Biochemist: How does an antibody grip a patch of helix and loop that offers mostly charges and amides, groups already well served by water? That is the problem posed by DNA-directed RNA polymerase subunit omega from Lentisphaerota.

The target sequence is: MNNSYLERAKQNIPDPQILSVVAAKRAKQLAAGGRPMVKCDSENLLDIALLEIAEGLLSYEFPDENETSAPAEEETAAEEE

The starting Fv is: VH: EVQLQQSGPELVKPGASVKMSCKASGYGSNSPLFHWVKQKPGQGLEWIGYIDRVTGKAKYNEKFKGKATLTSDKSSSTAYMELSSLTSEDSAVYYCARGPTLGYWGQGTLVTVSA VL: DIVMTQSPATLSVTPGDRVSLSCRASQSIYENLHWYRQKSHESPRLLIKYASELLSGIPSRFSGSGSGSDFTLSINSVEPEDVGVYYCQNSKNLPYTFGSGTKLEIK

Predicted complex (target, then binder):
């Protein structure tokens, strides 16, 4: 875990619950073969996701009920690996 | 690209309030935060706070609590700052800025408090 | 609050000079230090993020170094368009804080 990436990501998404959801969703997309949008020395998918958040490359809208239930979407993406 | 358009200059009397706006257009930044920064003539920069346009939650520099109120309109991508009980110390240019790392700045809103 | 101290307050130079601007934080902020330039009658412009990361579109004569509490912005050959006030900014903790600025001017 890169603590610098975490600290940087918190500067863009200070709400810890929202940060966790965005990072976890992105890490699952990366595990399913999504392409990183940053150059990152770590192979840790959470580190890559945190750096993408820190660079302002990930969007989020107001969280809705479907986001918290979308483990099937993320698991489907990871299944392809 | 993100563009931040701020409302026009304000000439106001002591004791009054003023509300200014900052409208984001274009896409390229995904930060939900609108930051506000004060600059008195010929002086440096002071961070006032931010408003998260998605959650509606604000954070303030303690120095500006009670002076500034930050709000936003989710549907129009517009943030607002209201300054209350104005004095000559409030005469300044007020900027809005957005991430990442405050890379996008509005043109500033000049507030002049004059009797 | 983290106090950001910049020196010198004013720096008068000749085009082509190499200059260094100092910024010191009152406690460690790691690399959470950003540099801005503000030209007369303009909004601040982010030049360097996280102490040393040069933003796209900023000339390569600009560089940043340091970590912890001591930071430097360097311009290896000053050009006339580099005049303005340079601010450093802490993002480690809220409130974000800026230094008082270094005014760069041409003799």

Structural biologist: Every structure and binding verdict here is computed, and none is measured. Numbering runs sequentially along each chain. Antibody residues carry VH or VL, and residues without a chain label are the target's.

Biochemist: Take VH D52T with VL E53D. VH Asp52 hydrogen-bonds to Tyr60, and VL Glu53 forms a salt bridge with Arg8 while lying near the like-charged Glu55. A colleague expects poorer binding than the starting design. Is that so?

Structural biologist: Yes, far poorer by prediction, so the start remains the incumbent. No reliable pose emerges. A shorter acid may struggle to reach Arg8, but either change could be responsible.

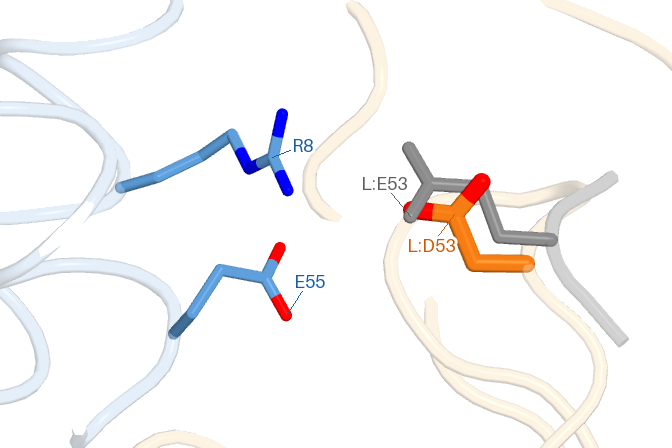
VL E53D beside target Arg8 and Glu55, with the old side chain gray, the new one orange and target residues blue. The close-ups each come from a single predicted structure, whose polar contacts are dashed; some don't hold up in repeat predictions, and the text doesn't count them.

Biochemist: Consider VH R53K with VL L94N and P95T. VH Arg53 pairs with Glu61, while neither CDR-L3 residue makes steady contact. Does this mutant retain less affinity?

Structural biologist: No, it is predicted to hold more, and becomes the incumbent. VH Lys53 and VL Thr95 make no steady contact, but VL Asn94 hydrogen-bonds to the Lys10 backbone and packs against Gln11. The VL Asn93 backbone also gains a bond to Glu7. An amide plausibly suits this polar helix better than leucine, though the changes are not separated.

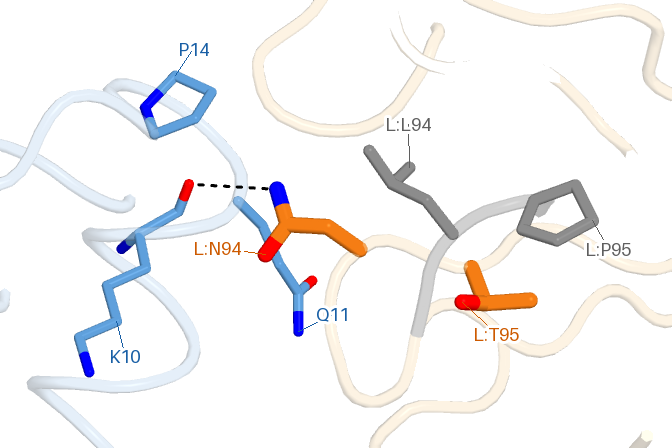
VL L94N and P95T with target Lys10, Gln11 and Pro14.

Biochemist: VH P32M and VL S91L replace a proline lying against Asn12 and Tyr60, and a serine bonding to Gln11 through backbone and side chain. Stronger or weaker?

Structural biologist: Much weaker, the prediction says. The antibody repositions, with VH Met32 against Ile18 and Tyr60, and VL Leu91 against Leu57 and Leu58. VL Asn94 also leaves Gln11. The new hydrophobic contacts apparently cannot repay the lost polar ones.

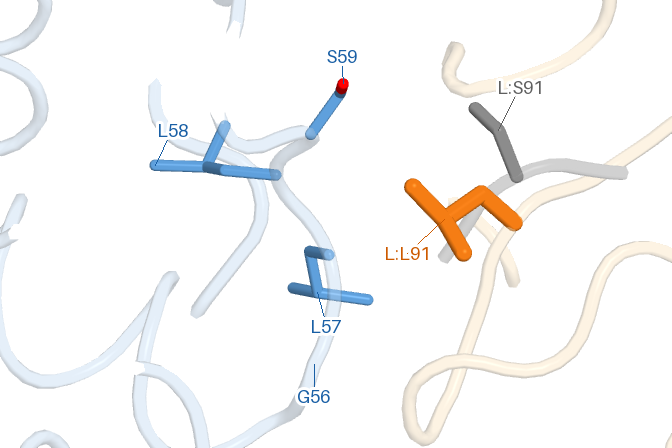
VL S91L with target Gly56 through Ser59, the old binder laid onto the new pose.

Biochemist: In VL, take S91R, N93T and Y96L. VL Ser91 bonds to Gln11, the VL Asn93 backbone bonds to Glu7, and VL Tyr96 grazes Gln11. Keep or toss?

Structural biologist: Toss; predicted binding falls sharply. The mutant finds no dependable pose. Arginine may be too bulky for the serine's place beside Gln11, although its companions could contribute.

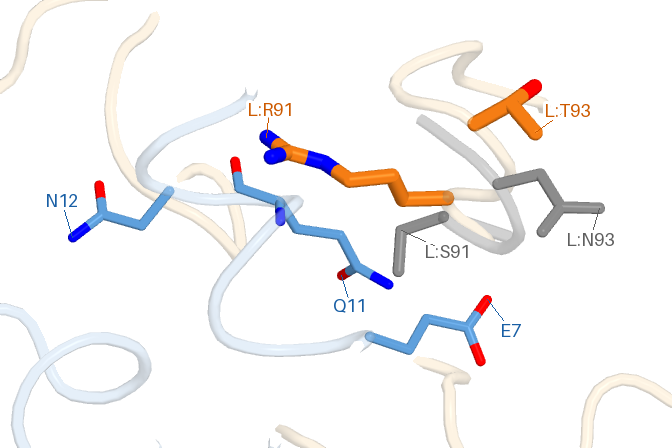
VL S91R and N93T with target Glu7, Gln11 and Asn12, laid onto the earlier pose.

Biochemist: Now VH K57R and VL N94R. VH Lys57 brushes Asp15, and VL Asn94 holds the Lys10 backbone and touches Gln11. Is my colleague justified in expecting poorer binding?

Structural biologist: Yes, the prediction is poorer. In a shifted pose, VH Arg57 has no steady partner, and VL Arg94 lies along Lys10, Gln11 and Pro14 without the hydrogen bond. Losing that bond and bringing a positive charge near Lys10 may both hurt.

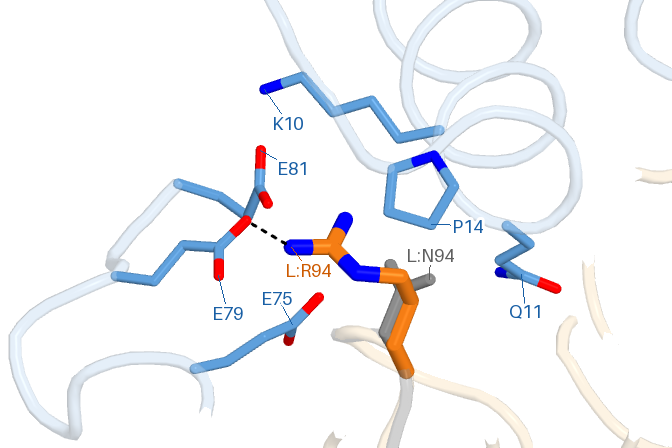
VL N94R with target Lys10, Gln11 and Pro14, the old binder laid onto the new pose.

Biochemist: VH S29A and G103S alter residues with no steady target contact. Does affinity drop?

Structural biologist: No, predicted affinity rises, and both changes enter the incumbent. VH Ala29 settles against Gly56, while VH Ser103 stays uninvolved. The pose moves, costing VH Asn30 a bond to the Gly56 backbone, VH Ser31 its bond to Asn12, and VH Pro100 its packing there. The contacts alone do not explain the gain.

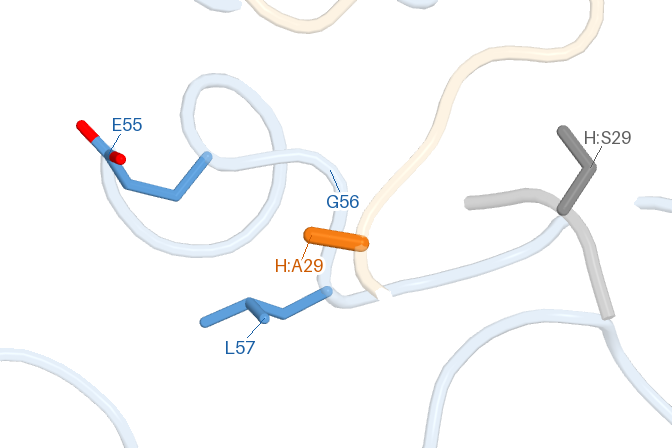
VH S29A with target Glu55, Gly56 and Leu57, the old binder laid onto the new pose.

Biochemist: In CDR-H1, try VH Y27F, A29W and N30T. VH Tyr27 has no steady partner, VH Ala29 rests on Gly56, and VH Asn30 bonds to Gly56 backbone to backbone. Stronger or weaker?

Structural biologist: Weaker, as modelled. The pose shifts, VH Phe27 stays free, and VH Trp29 merely skims Ser59. VH Thr30 bonds to the Gly56 backbone and packs against Gly56 and Leu58. Tryptophan may be too large to sit where alanine does.

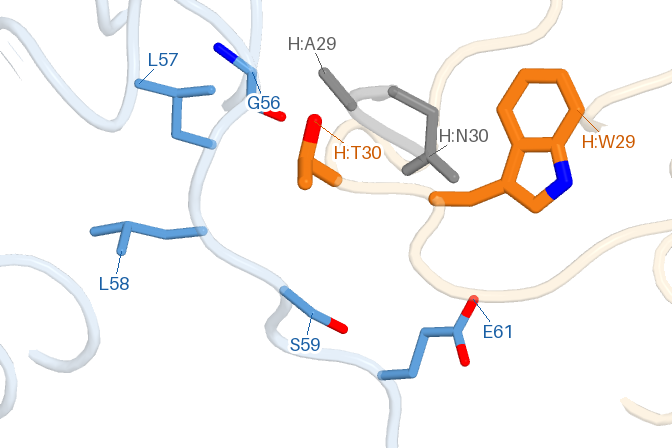
VH N30T and A29W with target Gly56 through Ser59, the old binder laid onto the new pose.

Biochemist: Take VH Y27L, S31G and Y50T with VL N32D. VH Tyr27 is free, VH Ser31 touches Asn12, VH Tyr50 covers Pro14, and VL Asn32 bonds to Gln11. Keep or toss?

Structural biologist: Toss; computed binding is far worse. No trustworthy pose forms. Removing a ring from Pro14 and a side-chain hydrogen-bond donor near Gln11 could each be costly.

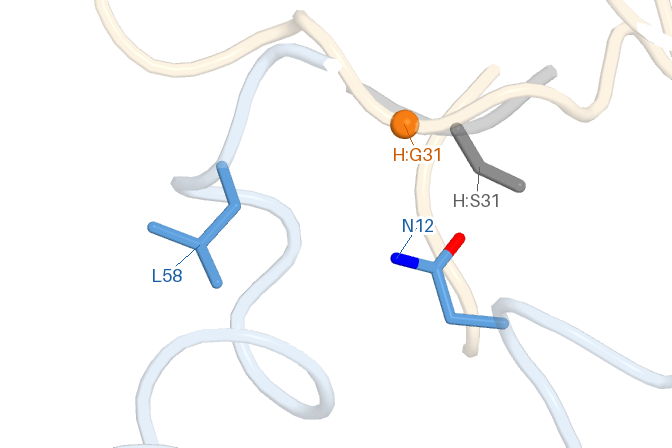
VH S31G with target Asn12 and Leu58.

Biochemist: Next come VH A29G and V54L with VL Y30D and K92Y. VH Ala29 contacts Gly56, VH Val54 contacts Tyr60, VL Tyr30 is free, and VL Lys92 grazes Glu7. My colleague expects poorer binding. Do you agree?

Structural biologist: No, it is predicted to bind more strongly, and all these changes carry forward. VL Tyr92 packs against Glu7, VH Leu54 stays on Tyr60, VH Gly29 brushes Gly56, and VL Asp30 is free. As the pose adjusts, VH Asn30 gains bonds to Asn12 and the Gly56 backbone, though VH Lys57 loses a salt bridge to Asp15. A better-seated CDR-H1 and the tyrosine's broad face may both help.

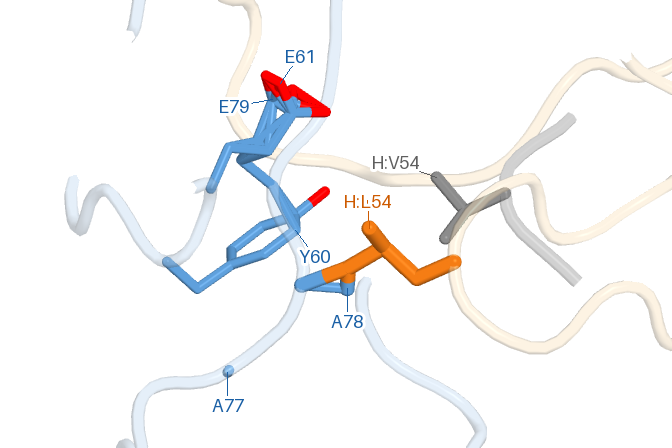
VH V54L with target Tyr60 and Glu61.

Biochemist: What of VH Y27D, F34Y and L54H with VL N32P? VH Tyr27 and VH Phe34 lack steady contacts, VH Leu54 meets Tyr60, and VL Asn32 bonds to Gln11. Is less affinity retained?

Structural biologist: Yes, far less in the prediction. VH His54 still meets Tyr60, and VH Asp27 and VH Tyr34 stay free, but VL Pro32 only grazes Gln11. The pose shifts, VH Pro32 reaches Asn12, and the backbone bonds from VH Asn30 to Asn12 and VH Ser31 to Tyr60 vanish. Proline cannot donate a hydrogen bond, which may contribute.

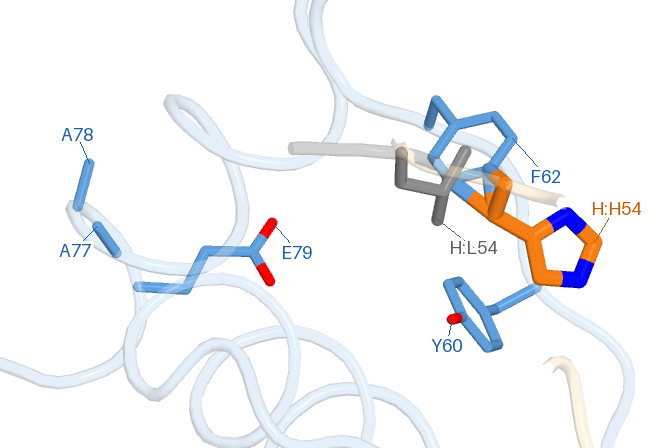
VH L54H with target Tyr60 and Phe62.

Biochemist: Consider VH F34R, L54Y and R98N. Of the old residues, only VH Leu54 has a steady partner, Tyr60. Stronger or weaker?

Structural biologist: Predicted weaker. VH Tyr54 spreads across Tyr60, Glu61 and Phe62, while the other new residues make no steady contact. The pose moves, and VH Asn30 loses bonds to Asn12 and Gly56. Wider packing seemingly fails to offset that, and the other changes may disturb the loops' support.

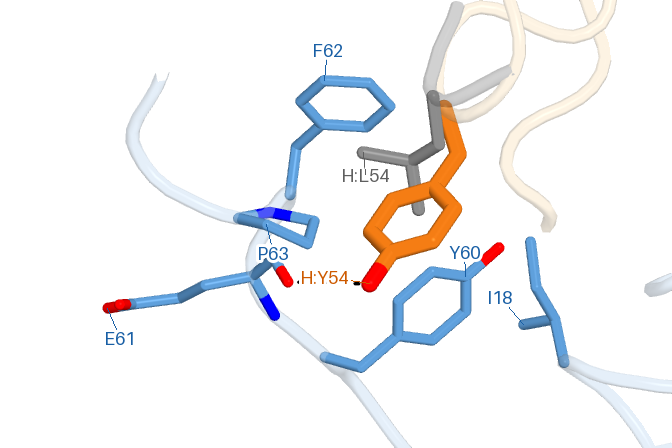
VH L54Y with target Tyr60, Glu61 and Phe62, the old binder laid onto the new pose.

Biochemist: Try VH G28N, L33T, L54K and G99T. VH Gly28 is free, VH Leu33 lies on Pro14, VH Leu54 lies on Tyr60, and VH Gly99 brushes Asn12. Keep or toss?

Structural biologist: Either; predicted binding is about level, and the incumbent stays. VH Lys54 packs against Ile18 and Tyr60 and pairs with Glu61, as suits a long hydrocarbon stem with a charged tip. VH Thr99 bonds to Asn12, VH Thr33 keeps Pro14, and VH Asn28 skims Gly56 and Glu81. Losing the VH Ser31 backbone bond to Tyr60 may cancel the gains.

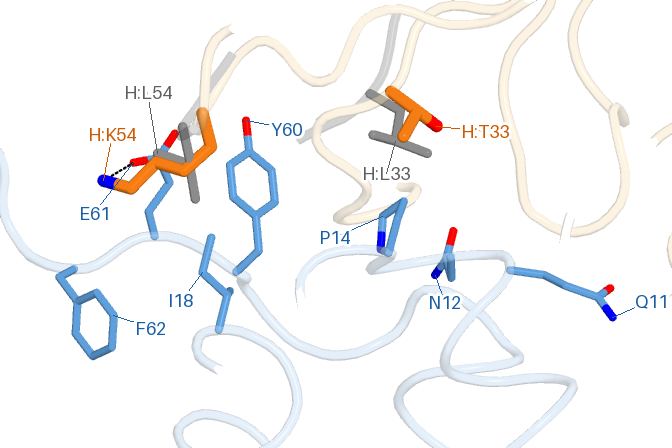
VH L54K and L33T with target Pro14, Ile18, Tyr60 and Glu61.

Biochemist: Now VL Y50A and N93T. VL Tyr50 packs against Arg8 and bonds to Gln11, and the VL Asn93 backbone bonds to Glu7. Is it poorer, as my colleague thinks?

Structural biologist: Yes, the prediction is much poorer. Despite a shifted pose, VL Thr93 preserves the backbone bond, whereas VL Ala50 hardly reaches Arg8. The missing tyrosine is the likelier cause, since it offers both a ring for arginine and a hydroxyl for glutamine.

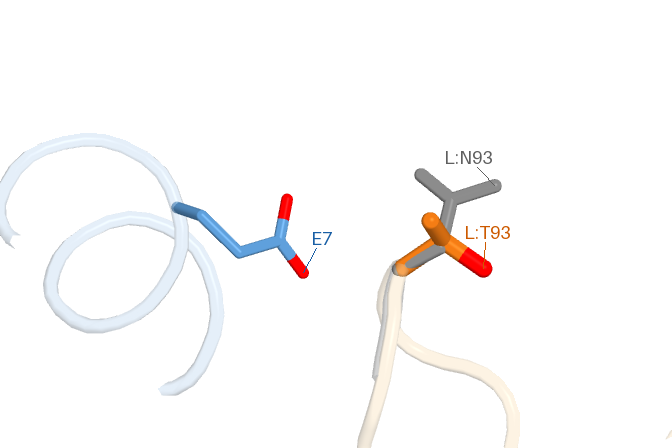
VL N93T with target Glu7, the old binder laid onto the new pose.

Biochemist: Take VH L54V and R98V with VL S91D. VH Leu54 touches Tyr60, VH Arg98 has no steady partner, and VL Ser91 bonds to Gln11. Does affinity fall?

Structural biologist: Yes, steeply by computation. VH Val54 touches Tyr60 and Phe62, and VH Val98 is free. VL Asp91 keeps the backbone bond to Gln11, but its side chain only packs there. The pose shifts, VH Tyr50 leaves Pro14, and CDR-H1 loses backbone bonds to Asn12 and Tyr60. A carboxylate may substitute poorly for the small, neutral hydroxyl.

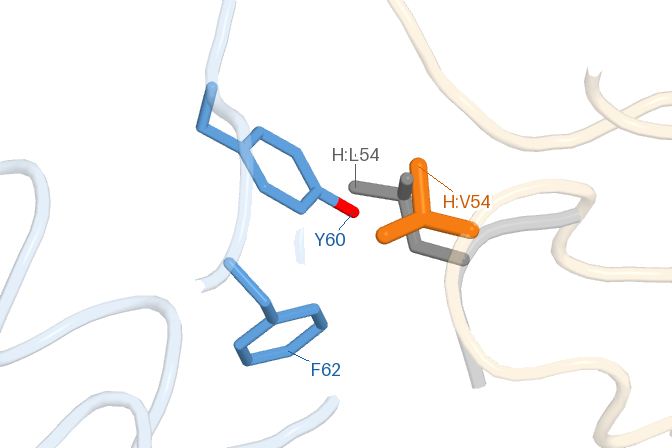
VH L54V with target Tyr60 and Phe62, the old binder laid onto the new pose.

Biochemist: Consider VH G29Y with VL N32D, Y50K and Y92L. VH Gly29 brushes Gly56, VL Asn32 and VL Tyr50 bond to Gln11, VL Tyr50 also covers Arg8, and VL Tyr92 meets Glu7. Stronger or weaker?

Structural biologist: Far weaker in prediction. No convincing pose appears, so blame is uncertain. The mutant alters Gln11's partners, puts a positive charge near Arg8, and may crowd Gly56.

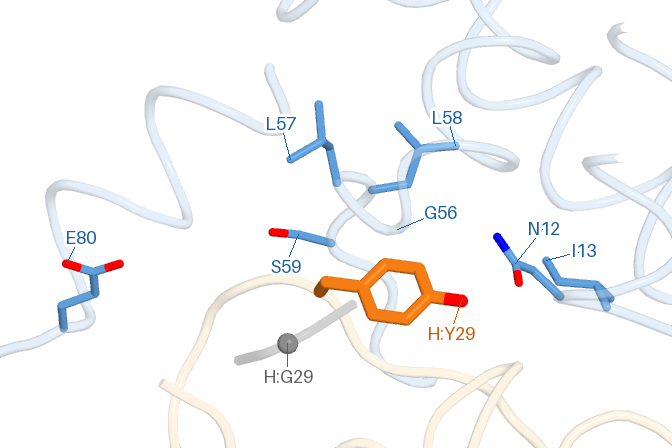
VH G29Y with target Asn12 and Gly56 through Ser59.

Biochemist: What about VH G29S, K53P and L54V with VL Y92K? VH Gly29 grazes Gly56, VH Lys53 now pairs with Glu61, VH Leu54 meets Tyr60, and VL Tyr92 meets Glu7. Keep or toss?

Structural biologist: Toss; modelled binding worsens. VH Ser29 and VH Pro53 have no steady partners, VH Val54 keeps Tyr60, and VL Lys92 only skims Glu7 and Gln11. The shifted pose also lacks the VH Ser31 backbone bond to Tyr60. Several losses probably add up.

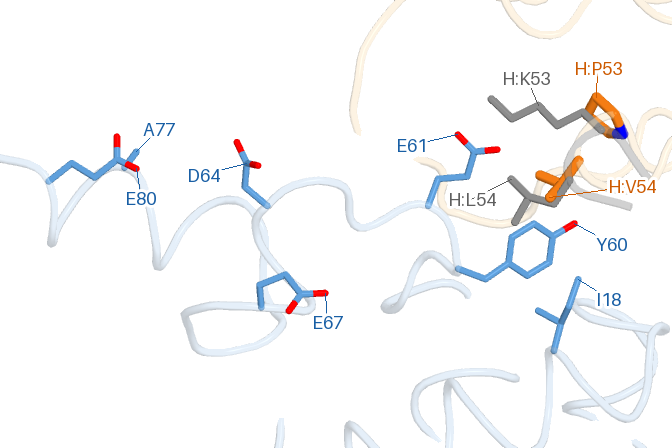
VH L54V and K53P with target Ile18, Tyr60 and Glu61.

Biochemist: Take VH P32R and L33I with VL E31T. VH Pro32 rests on Tyr60, VH Leu33 rests on Pro14, and VL Glu31 bonds to Ser4 and pairs with Arg8. Does my colleague's expectation of poorer binding hold?

Structural biologist: Yes, it is predicted to bind more weakly. VH Arg32 bonds to the Tyr60 backbone, VH Ile33 keeps Pro14, and VL Thr31 bonds to Arg8 without pairing charges. The pose shifts, and VH Lys57 regains Asp15, but CDR-H1 loses its earlier backbone bonds to Asn12 and Tyr60. Giving up the acid and the loop-stiffening proline could both matter.

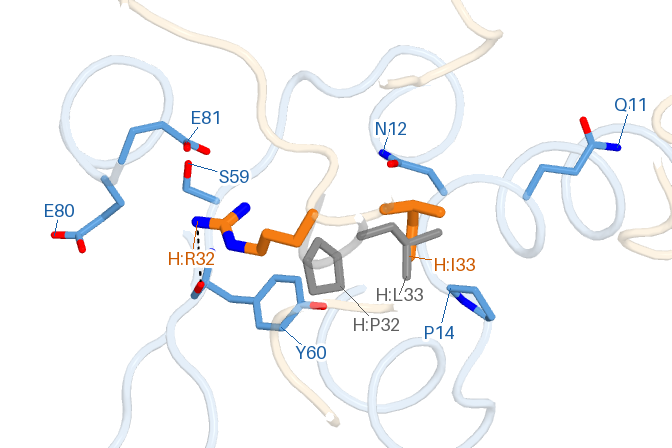
VH P32R and L33I with target Pro14 and Tyr60, the old binder laid onto the new pose.

Biochemist: Which design comes out best?

Structural biologist: The incumbent carrying VH S29G, R53K, V54L and G103S with VL Y30D, K92Y, L94N and P95T. It is predicted to bind far better than the start, with a confidently modelled interface.

Its sequence is: VH: EVQLQQSGPELVKPGASVKMSCKASGYGGNSPLFHWVKQKPGQGLEWIGYIDKLTGKAKYNEKFKGKATLTSDKSSSTAYMELSSLTSEDSAVYYCARGPTLSYWGQGTLVTVSA VL: DIVMTQSPATLSVTPGDRVSLSCRASQSIDENLHWYRQKSHESPRLLIKYASELLSGIPSRFSGSGSGSDFTLSINSVEPEDVGVYYCQNSYNNTYTFGSGTKLEIK

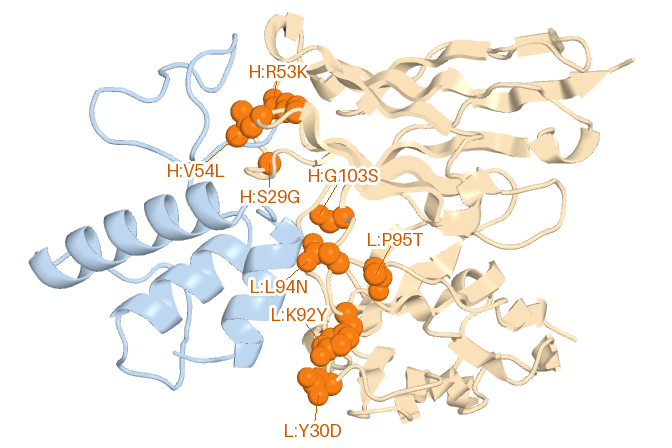
The whole final complex, target pale blue and binder pale orange, with side chains that differ from the start as orange spheres.

Biochemist: So what does this target want?

Structural biologist: The predictions favor neutral hydrogen-bonding partners around Gln11, namely VL Asn32, VL Tyr50 and VL Ser91, with VL Asn94 reaching the Lys10 backbone. Every mutant altering one of the first three fares far worse, though always alongside other changes. Arg8 takes acids at VL 31 and 53, Glu55 pairs with VL Lys49, and Glu7 accepts an aromatic face at VL 92.

In VH, they favor a small residue at 29, with VH Asn30, VH Ser31 and VH Pro32 holding CDR-H1 against Asn12, Gly56 and Tyr60. VH Leu33 and VH Tyr50 cover Pro14, and VH Lys53 meets Glu61. VH 54 wants a side chain that packs on Tyr60, such as leucine or perhaps lysine. They argue against bulk at VH 29, bulk or charge at VL 91, and extra contacts bought at the expense of the CDR-H1 backbone bonds.